Engineer: Which surface does this minibinder cover on NsrR, an HTH-type transcriptional repressor from Dietzia timorensis?

The target sequence is: MFNRRSGSVSFEIVQLTTTSLLALRALVLLARFRRSGQRATAASLAVELGTSSSQVAKVLSTFVDEGLIDAHRGRGGGLEISEAGLSTTADTVMTLAEGERPHEGQTGNPDALMIGRLPEALEAARKAYLDALSGYTLADLAATPPGDLGLRGVPTIGSQLR

The 84-residue starting binder is: SPPVTHRDIRDFFDDLYDENGDDDILAELIIAAARYGLENGADPDEVLSFTDTMVALFGDDLDDDDLDEIDEEVEEALAAAAAR

Folding the sequences together gives this model.
Amino acid sequence: MFNRRSGSVSFEIVQLTTTSLLALRALVLLARFRRSGQRATAASLAVELGTSSSQVAKVLSTFVDEGLIDAHRGRGGGLEISEAGLSTTADTVMTLAEGERPHEGQTGNPDALMIGRLPEALEAARKAYLDALSGYTLADLAATPPGDLGLRGVPTIGSQLR
Amino acid sequence: SPPVTHRDIRDFFDDLYDENGDDDILAELIIAAARYGLENGADPDEVLSFTDTMVALFGDDLDDDDLDEIDEEVEEALAAAAAR
């Protein structure tokens, strides 16, 4: 059951704890806020992402440095994805976030990751994952899928063009 | 040695934040990183860019007293550096 709720929740919880996936989700959410004209803050993003404001702020700081997010202090300020950010692809987001955490997968004994052909298989899976993501800009990912419930739908590319 | 940039200041802040892990001292960490930058020859514009960015990113975890303290301490440090 590749769409089963319980299995999806288990894998999403594991993936949601990684910095790179949190960064991608935060930037997509920022892009959605921009589409709706809503002001975004680390707190408003954190509510949607199920994490702390400070964790969101820390993750997003790299993307402010890279010019993908504009950050303005004070009343009426906040966070806004830039035009460059909207045009950035999801694999680039993941790679930038990974550069901040180069040791994220390194727990316990690092030699355990060098067993047999495991490193080769994991690198191939990572490459395939990134290749798939390279087909989507943050603007693409922010689009609302047809049917009003973007929470569950997988948008087809044709439906985004409307 | 090369001049300290906004990114160097952010890296210093990130290290402090990771070591302390306590949002209750967030303003103190921002001020400490800004002072680190100035003490190591960072351009004032880099320090202000860092400070404004951190306040915008972390503002939900900073109360009005924290914001006043950051503004006062950073402005004083910048003025002192400019007087040299």

Analyst: It covers the target helix running from Ser53 to Asp65, neighbouring strand residues such as Ala71 and Leu79, and Arg73 in a loop. Binder helices 1 and 3 make most of the contacts. Every structure and outcome here is a computed prediction, untested by experiment.

Engineer: What does the binder substitution T51V do?

Analyst: Thr51, in helix 3, has no stable contact with the target. The variant comes out behind in the prediction. It has no reliable placement on the target, which the contacts don't explain.

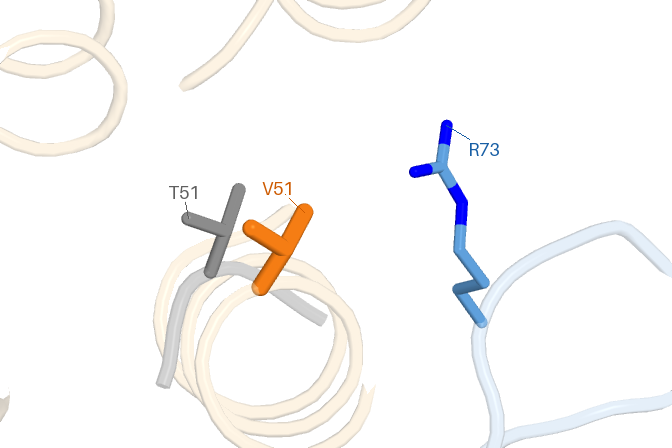
T51V near target Arg73, with the old side chain gray, the new one orange and target residues blue. These views use one predicted model apiece and draw its polar contacts as dashes; the description keeps to bonds found in a majority of the models.

Engineer: And R10K with A56Q?

Analyst: Arg10, in helix 1, forms salt bridges with target Asp65 and Glu100; Ala56, in helix 3, rests against target Ala71, His72 and Arg73. This pair falls far behind, with no dependable docking. Lysine may bridge the acids less well, or glutamine may be too long and polar for its site.

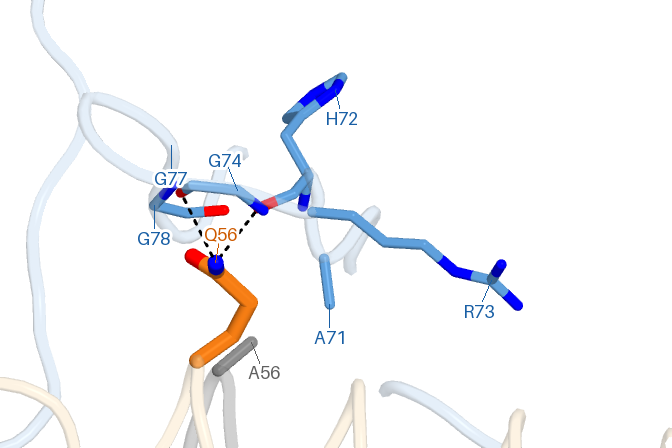
A56Q among target Ala71, His72, Arg73 and Gly78.

Engineer: What about D18N?

Analyst: Asp18, in helix 1, pairs with target Lys58. The variant comes out behind, its position on the target uncertain. Asparagine has a similar shape but no charge, so the salt bridge probably matters.

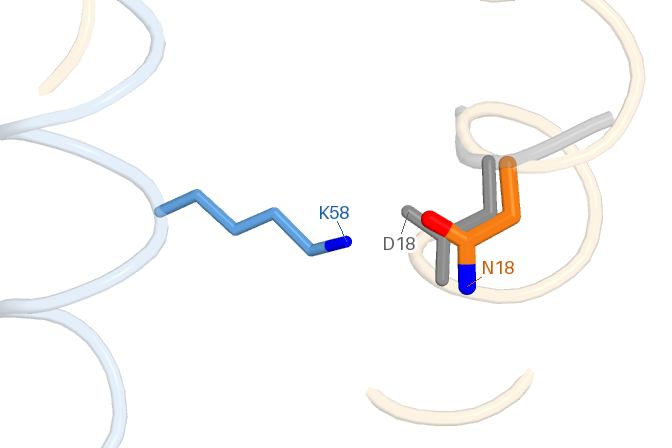
D18N by target Lys58, with the variant overlaid on the earlier design's pose.

Engineer: And the same exchange elsewhere, D61N?

Analyst: Asp61, in helix 3, only grazes target Ser53 and Ser54. The prediction is about level, so aspartate stays. Asn61 hydrogen-bonds to target Ser53, apparently to little benefit.

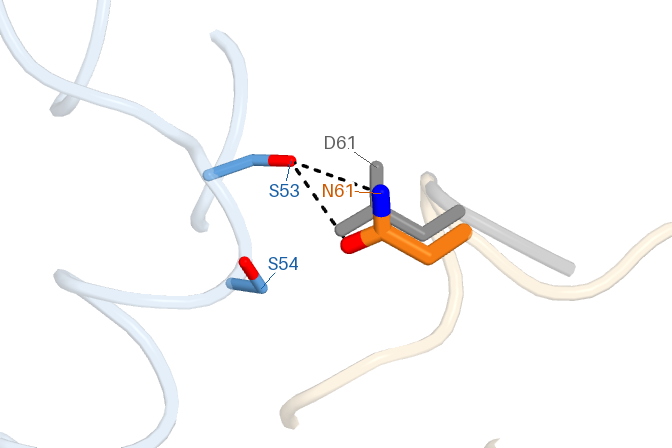
D61N beside target Ser53 and Ser54.

Engineer: How does D61F fare?

Analyst: Replacing that same lightly engaged aspartate puts the variant behind. No trustworthy complex emerges, so contacts can't show why the ring fares poorly in this design.

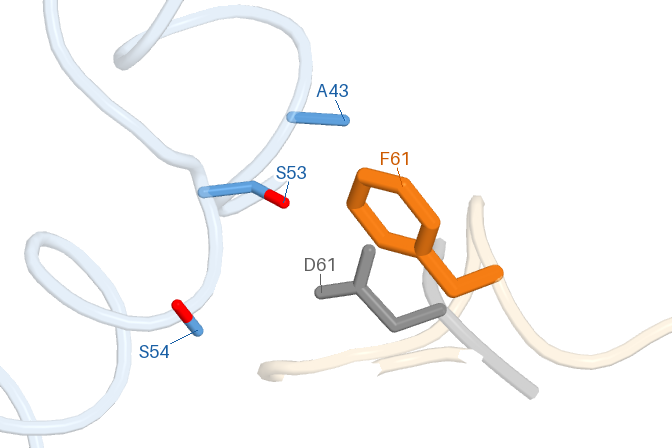
D61F near target Ala43, Ser53 and Ser54.

Engineer: What happens with A56V?

Analyst: Binder Ala56 lies against target Ala71, His72 and Arg73. Valine comes out ahead, giving the best design so far. It keeps those contacts and reaches target Gly78 and Leu79. A compact hydrophobic branch probably fills spare room, outweighing hydrogen bonds lost from binder Tyr17 to target Ser54 and binder Asp60 to target Thr41.

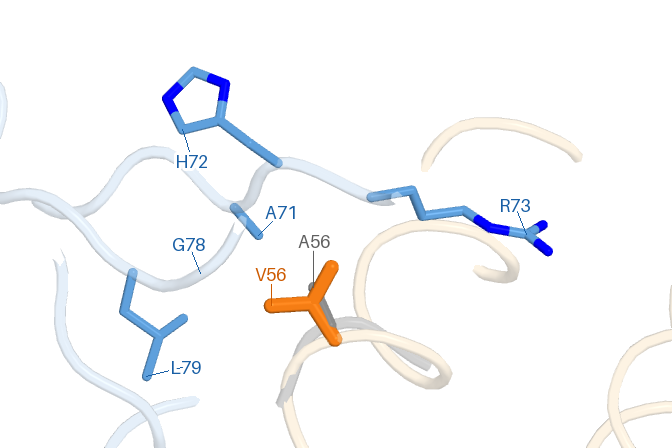
A56V with target Ala71, His72, Arg73, Gly78 and Leu79.

Engineer: What about R10Q, L57V and D60W together?

Analyst: Binder Arg10 bridges the two target acids. In helix 3, Leu57 sits against target Ala57, Ser61, Val64 and Leu79, while Asp60 hydrogen-bonds to the backbone of target Ala43. The variant lands far behind and has no convincing placement. Lost charge, shorter hydrophobic reach or tryptophan's bulk could each be responsible.

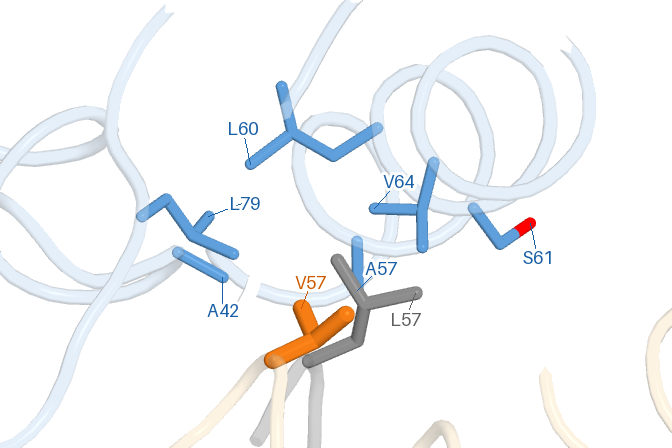
L57V facing target Ala57, Ser61, Val64 and Leu79.

Engineer: And D60M alone?

Analyst: This replaces the binder aspartate that bonds to target Ala43. It too comes out far behind, without a reliable binding arrangement. Methionine is a poor hydrogen-bond acceptor, which suggests that this site needs aspartate's short polar group.

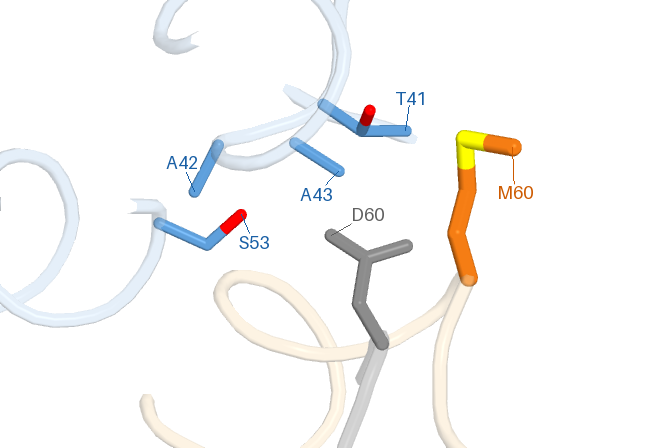
D60M near target Thr41, Ala42, Ala43 and Ser53.

Engineer: What does V55Q change?

Analyst: Val55, in helix 3, leans on target Arg73. The prediction puts glutamine behind. It hardly meets that arginine, and the lost packing seems to outweigh new hydrogen bonds from binder Asp60 and Asp61 to target Thr41 and Ser53.

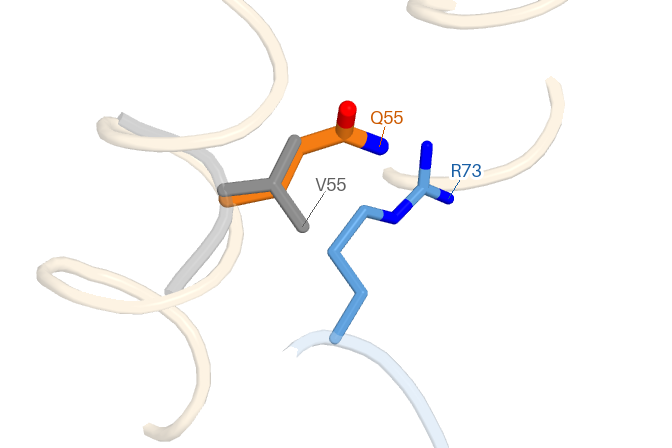
V55Q beside target Arg73.

Engineer: How about H6K with D11L?

Analyst: In helix 1, His6 hydrogen-bonds to target Asp65, and Asp11 has no lasting target contact. The pair comes out ahead, and both carry forward. Lys6 forms a salt bridge with target Asp65, while Leu11 brushes target Glu100. Binder Arg10 and Tyr17 also gain packing against target Thr62 and Ser54. A more positive helix plausibly suits this acidic patch, though neither substitution is isolated.

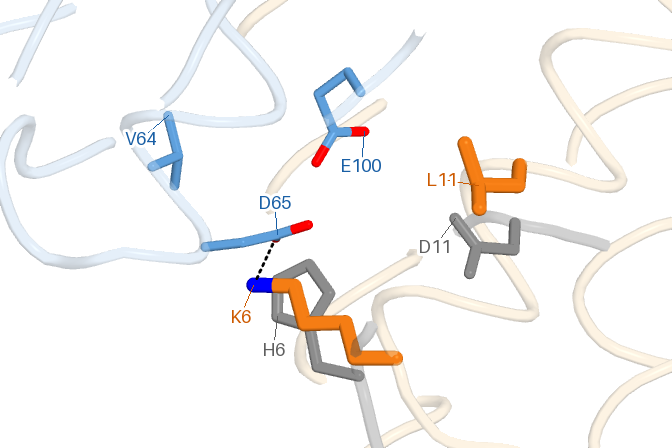
H6K and D11L with target Val64, Asp65 and Glu100.

Engineer: And R7H with Y17L?

Analyst: Also in helix 1, Arg7 pairs with target Glu100, and Tyr17 packs and hydrogen-bonds with target Ser54. This variant falls behind. His7 offers a hydrogen bond in place of the salt bridge, and Leu17 keeps only the packing. Binder Asp60 also loses its bond to target Ala43. These losses may outweigh new contacts with target Thr41 and Ala42.

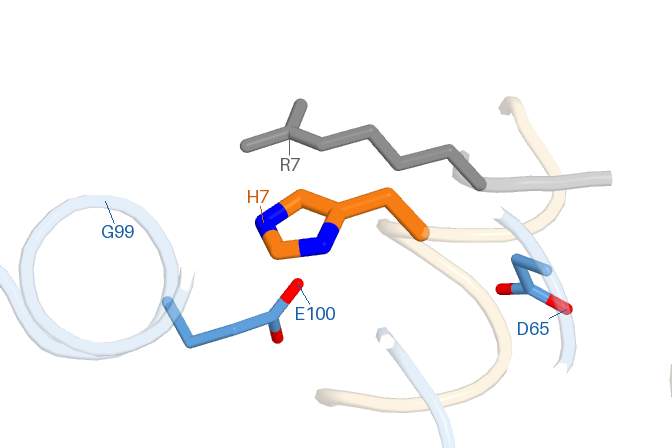
R7H near target Asp65, Gly99 and Glu100.

Engineer: What about D14G, L57M and D61E?

Analyst: Asp14, in helix 1, skims target Lys58; binder Leu57 contacts target Ala57, Ser61 and Leu79; binder Asp61 just reaches target Ser53. The trio comes out behind. Gly14 loses contact, Met57 trades target Ser61 for Leu60, and Glu61 hydrogen-bonds to target Ser53. Glycine may loosen the helix, and binder Asp60 again swaps its bond from target Ala43 to Thr41.

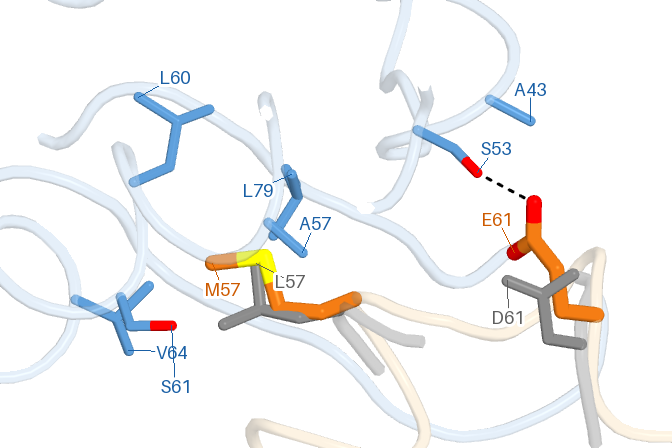
L57M and D61E with target Ser53, Ala57, Leu60, Ser61 and Leu79.

Engineer: And R10Q, L11R and D61E?

Analyst: Binder Arg10 holds target Asp65 and Glu100, whereas binder Leu11 and Asp61 make only glancing contacts. The prediction leaves this variant far behind. Gln10 merely grazes target Ser61, Arg11 finds no steady partner, and Glu61 bonds to target Ser53. Losing both salt bridges is the likeliest cause, and an arginine one position along doesn't restore them.

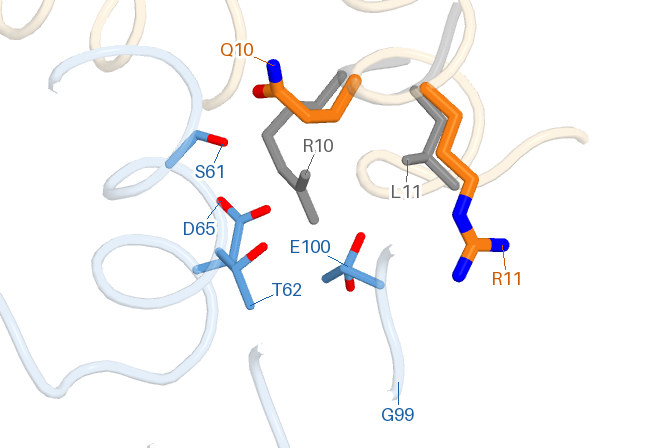
R10Q and L11R near target Ser61, Thr62, Asp65 and Glu100.

Engineer: How do Y17F, F58Y and D61F do together?

Analyst: Binder Tyr17 bonds to target Ser54; in helix 3, Phe58 covers target Ser54 and Ala57, and Asp61 grazes target Ser53. The variant comes out ahead and becomes the best design so far. Phe17 and Tyr58 retain the packing, and Phe61 lies against both serines, although position 17 loses its hydrogen bond. D61F alone fell behind earlier, so its effect probably depends on these partners or on the substitutions kept since.

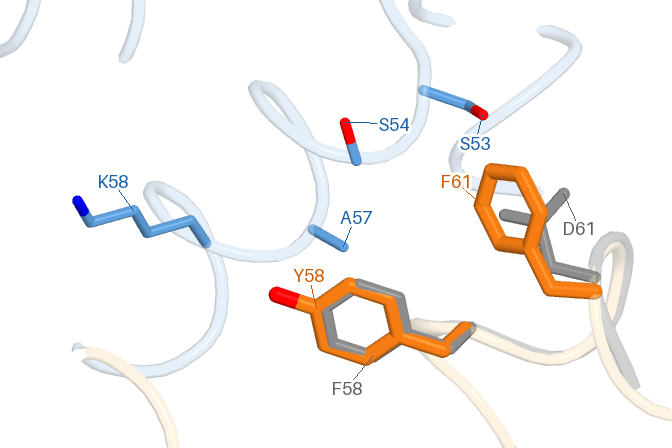
F58Y and D61F with target Ser53, Ser54, Ala57 and Lys58.

Engineer: What about R10Q, L11E and D14P?

Analyst: In helix 1, Arg10 bridges both target acids, Leu11 brushes target Glu100, and Asp14 rests on target Lys58. This one ends up far behind. Gln10 keeps only packing against target Asp65, the other two lose contact, and binder Asp18 loses its salt bridge. Proline probably distorts the helix, while the more negative charge may suit the acidic patch poorly.

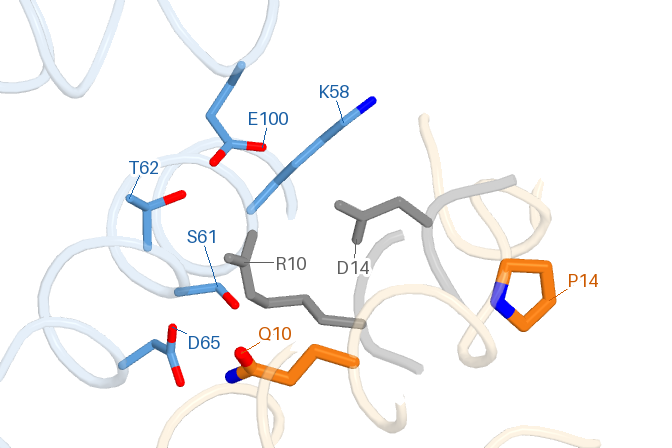
R10Q and D14P near target Lys58, Ser61, Asp65 and Glu100.

Engineer: And D14N, D23E and L26I?

Analyst: Binder Asp14 touches target Lys58, while Asp23, in a loop, and Leu26, in helix 2, have no persistent target contact. The prediction puts this variant ahead, so all three stay. Asn14 keeps its packing, Glu23 hydrogen-bonds to target Ser54, and Ile26 remains unengaged. Binder Arg10 also gains packing against target Thr62. Glutamate's extra reach may help, but the credit can't be divided.

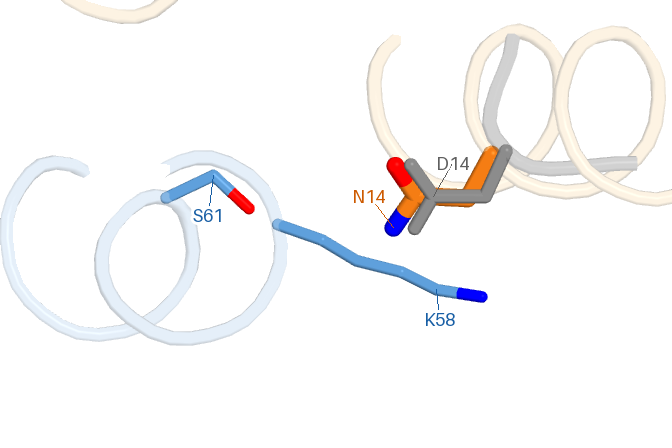
D14N beside target Lys58 and Ser61.

Engineer: What does L67E do?

Analyst: Leu67, in helix 4, scarcely meets target Arg73. The variant comes out about even and isn't kept. Glu67 makes a salt bridge with that arginine, perhaps redundantly, since binder Asp52 and Asp71 already pair with it.

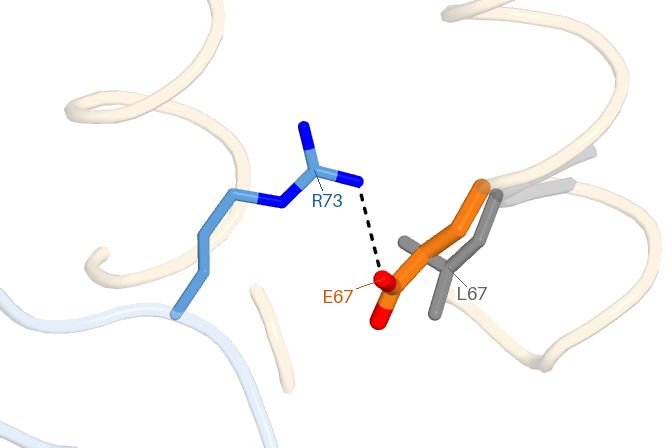
L67E beside target Arg73.

Engineer: And D52E with D71R?

Analyst: Those aspartates reach target Arg73 from helices 3 and 4. The pair comes out behind. Glu52 keeps its salt bridge and adds packing, but Arg71 has no stable contact, and binder Val56 loses touch with target Leu79. Reversing a charge beside the target arginine is the likely cost.

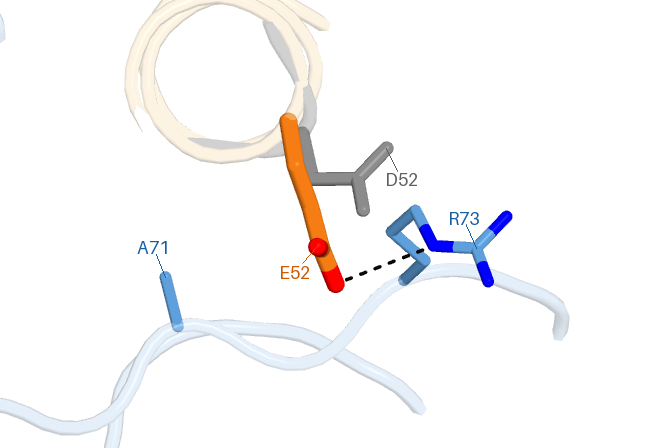
D52E near target Ala71 and Arg73.

Engineer: Which design is best overall?

Analyst: The one carrying H6K, D11L, D14N, Y17F, D23E, L26I, A56V, F58Y and D61F. It comes out far ahead of the start, with a confidently predicted interface.

Its sequence is: SPPVTKRDIRLFFNDLFDENGDEDIIAELIIAAARYGLENGADPDEVLSFTDTMVVLYGDFLDDDDLDEIDEEVEEALAAAAAR

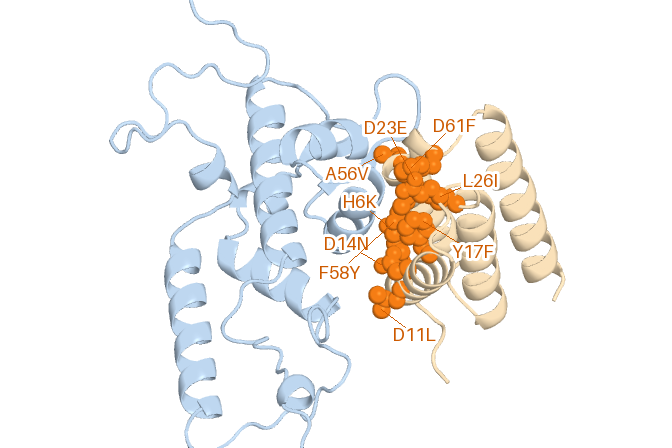
The final complex, with the target pale blue, the binder pale orange and side chains that differ from the start as orange spheres.

Engineer: So what does this target want from a binder?

Analyst: The predictions favor complementary charges around a hydrophobic centre. On binder helix 1, that means positive Lys6, Arg7 and Arg10 facing target Asp65 and Glu100, and an acid at position 18 for target Lys58. Target Arg73 is served by binder Asp52, Asp71 and the nonpolar Val55.

In the centre, they favor the binder's compact Val56 against the target strands, with Leu57 beside it and Asp60 bonding to the backbone of target Ala43. Binder Phe17, Tyr58 and Phe61 work as an aromatic set around target Ser53 and Ser54, with binder Glu23 supplying a hydrogen bond.

They disfavor methionine at binder position 60, glutamine at 55, valine at 51 and neutralizing Asp18. Replacing Arg10, putting glycine or proline at 14 and reversing the charge at 71 also look worth avoiding, though each appears only alongside other substitutions.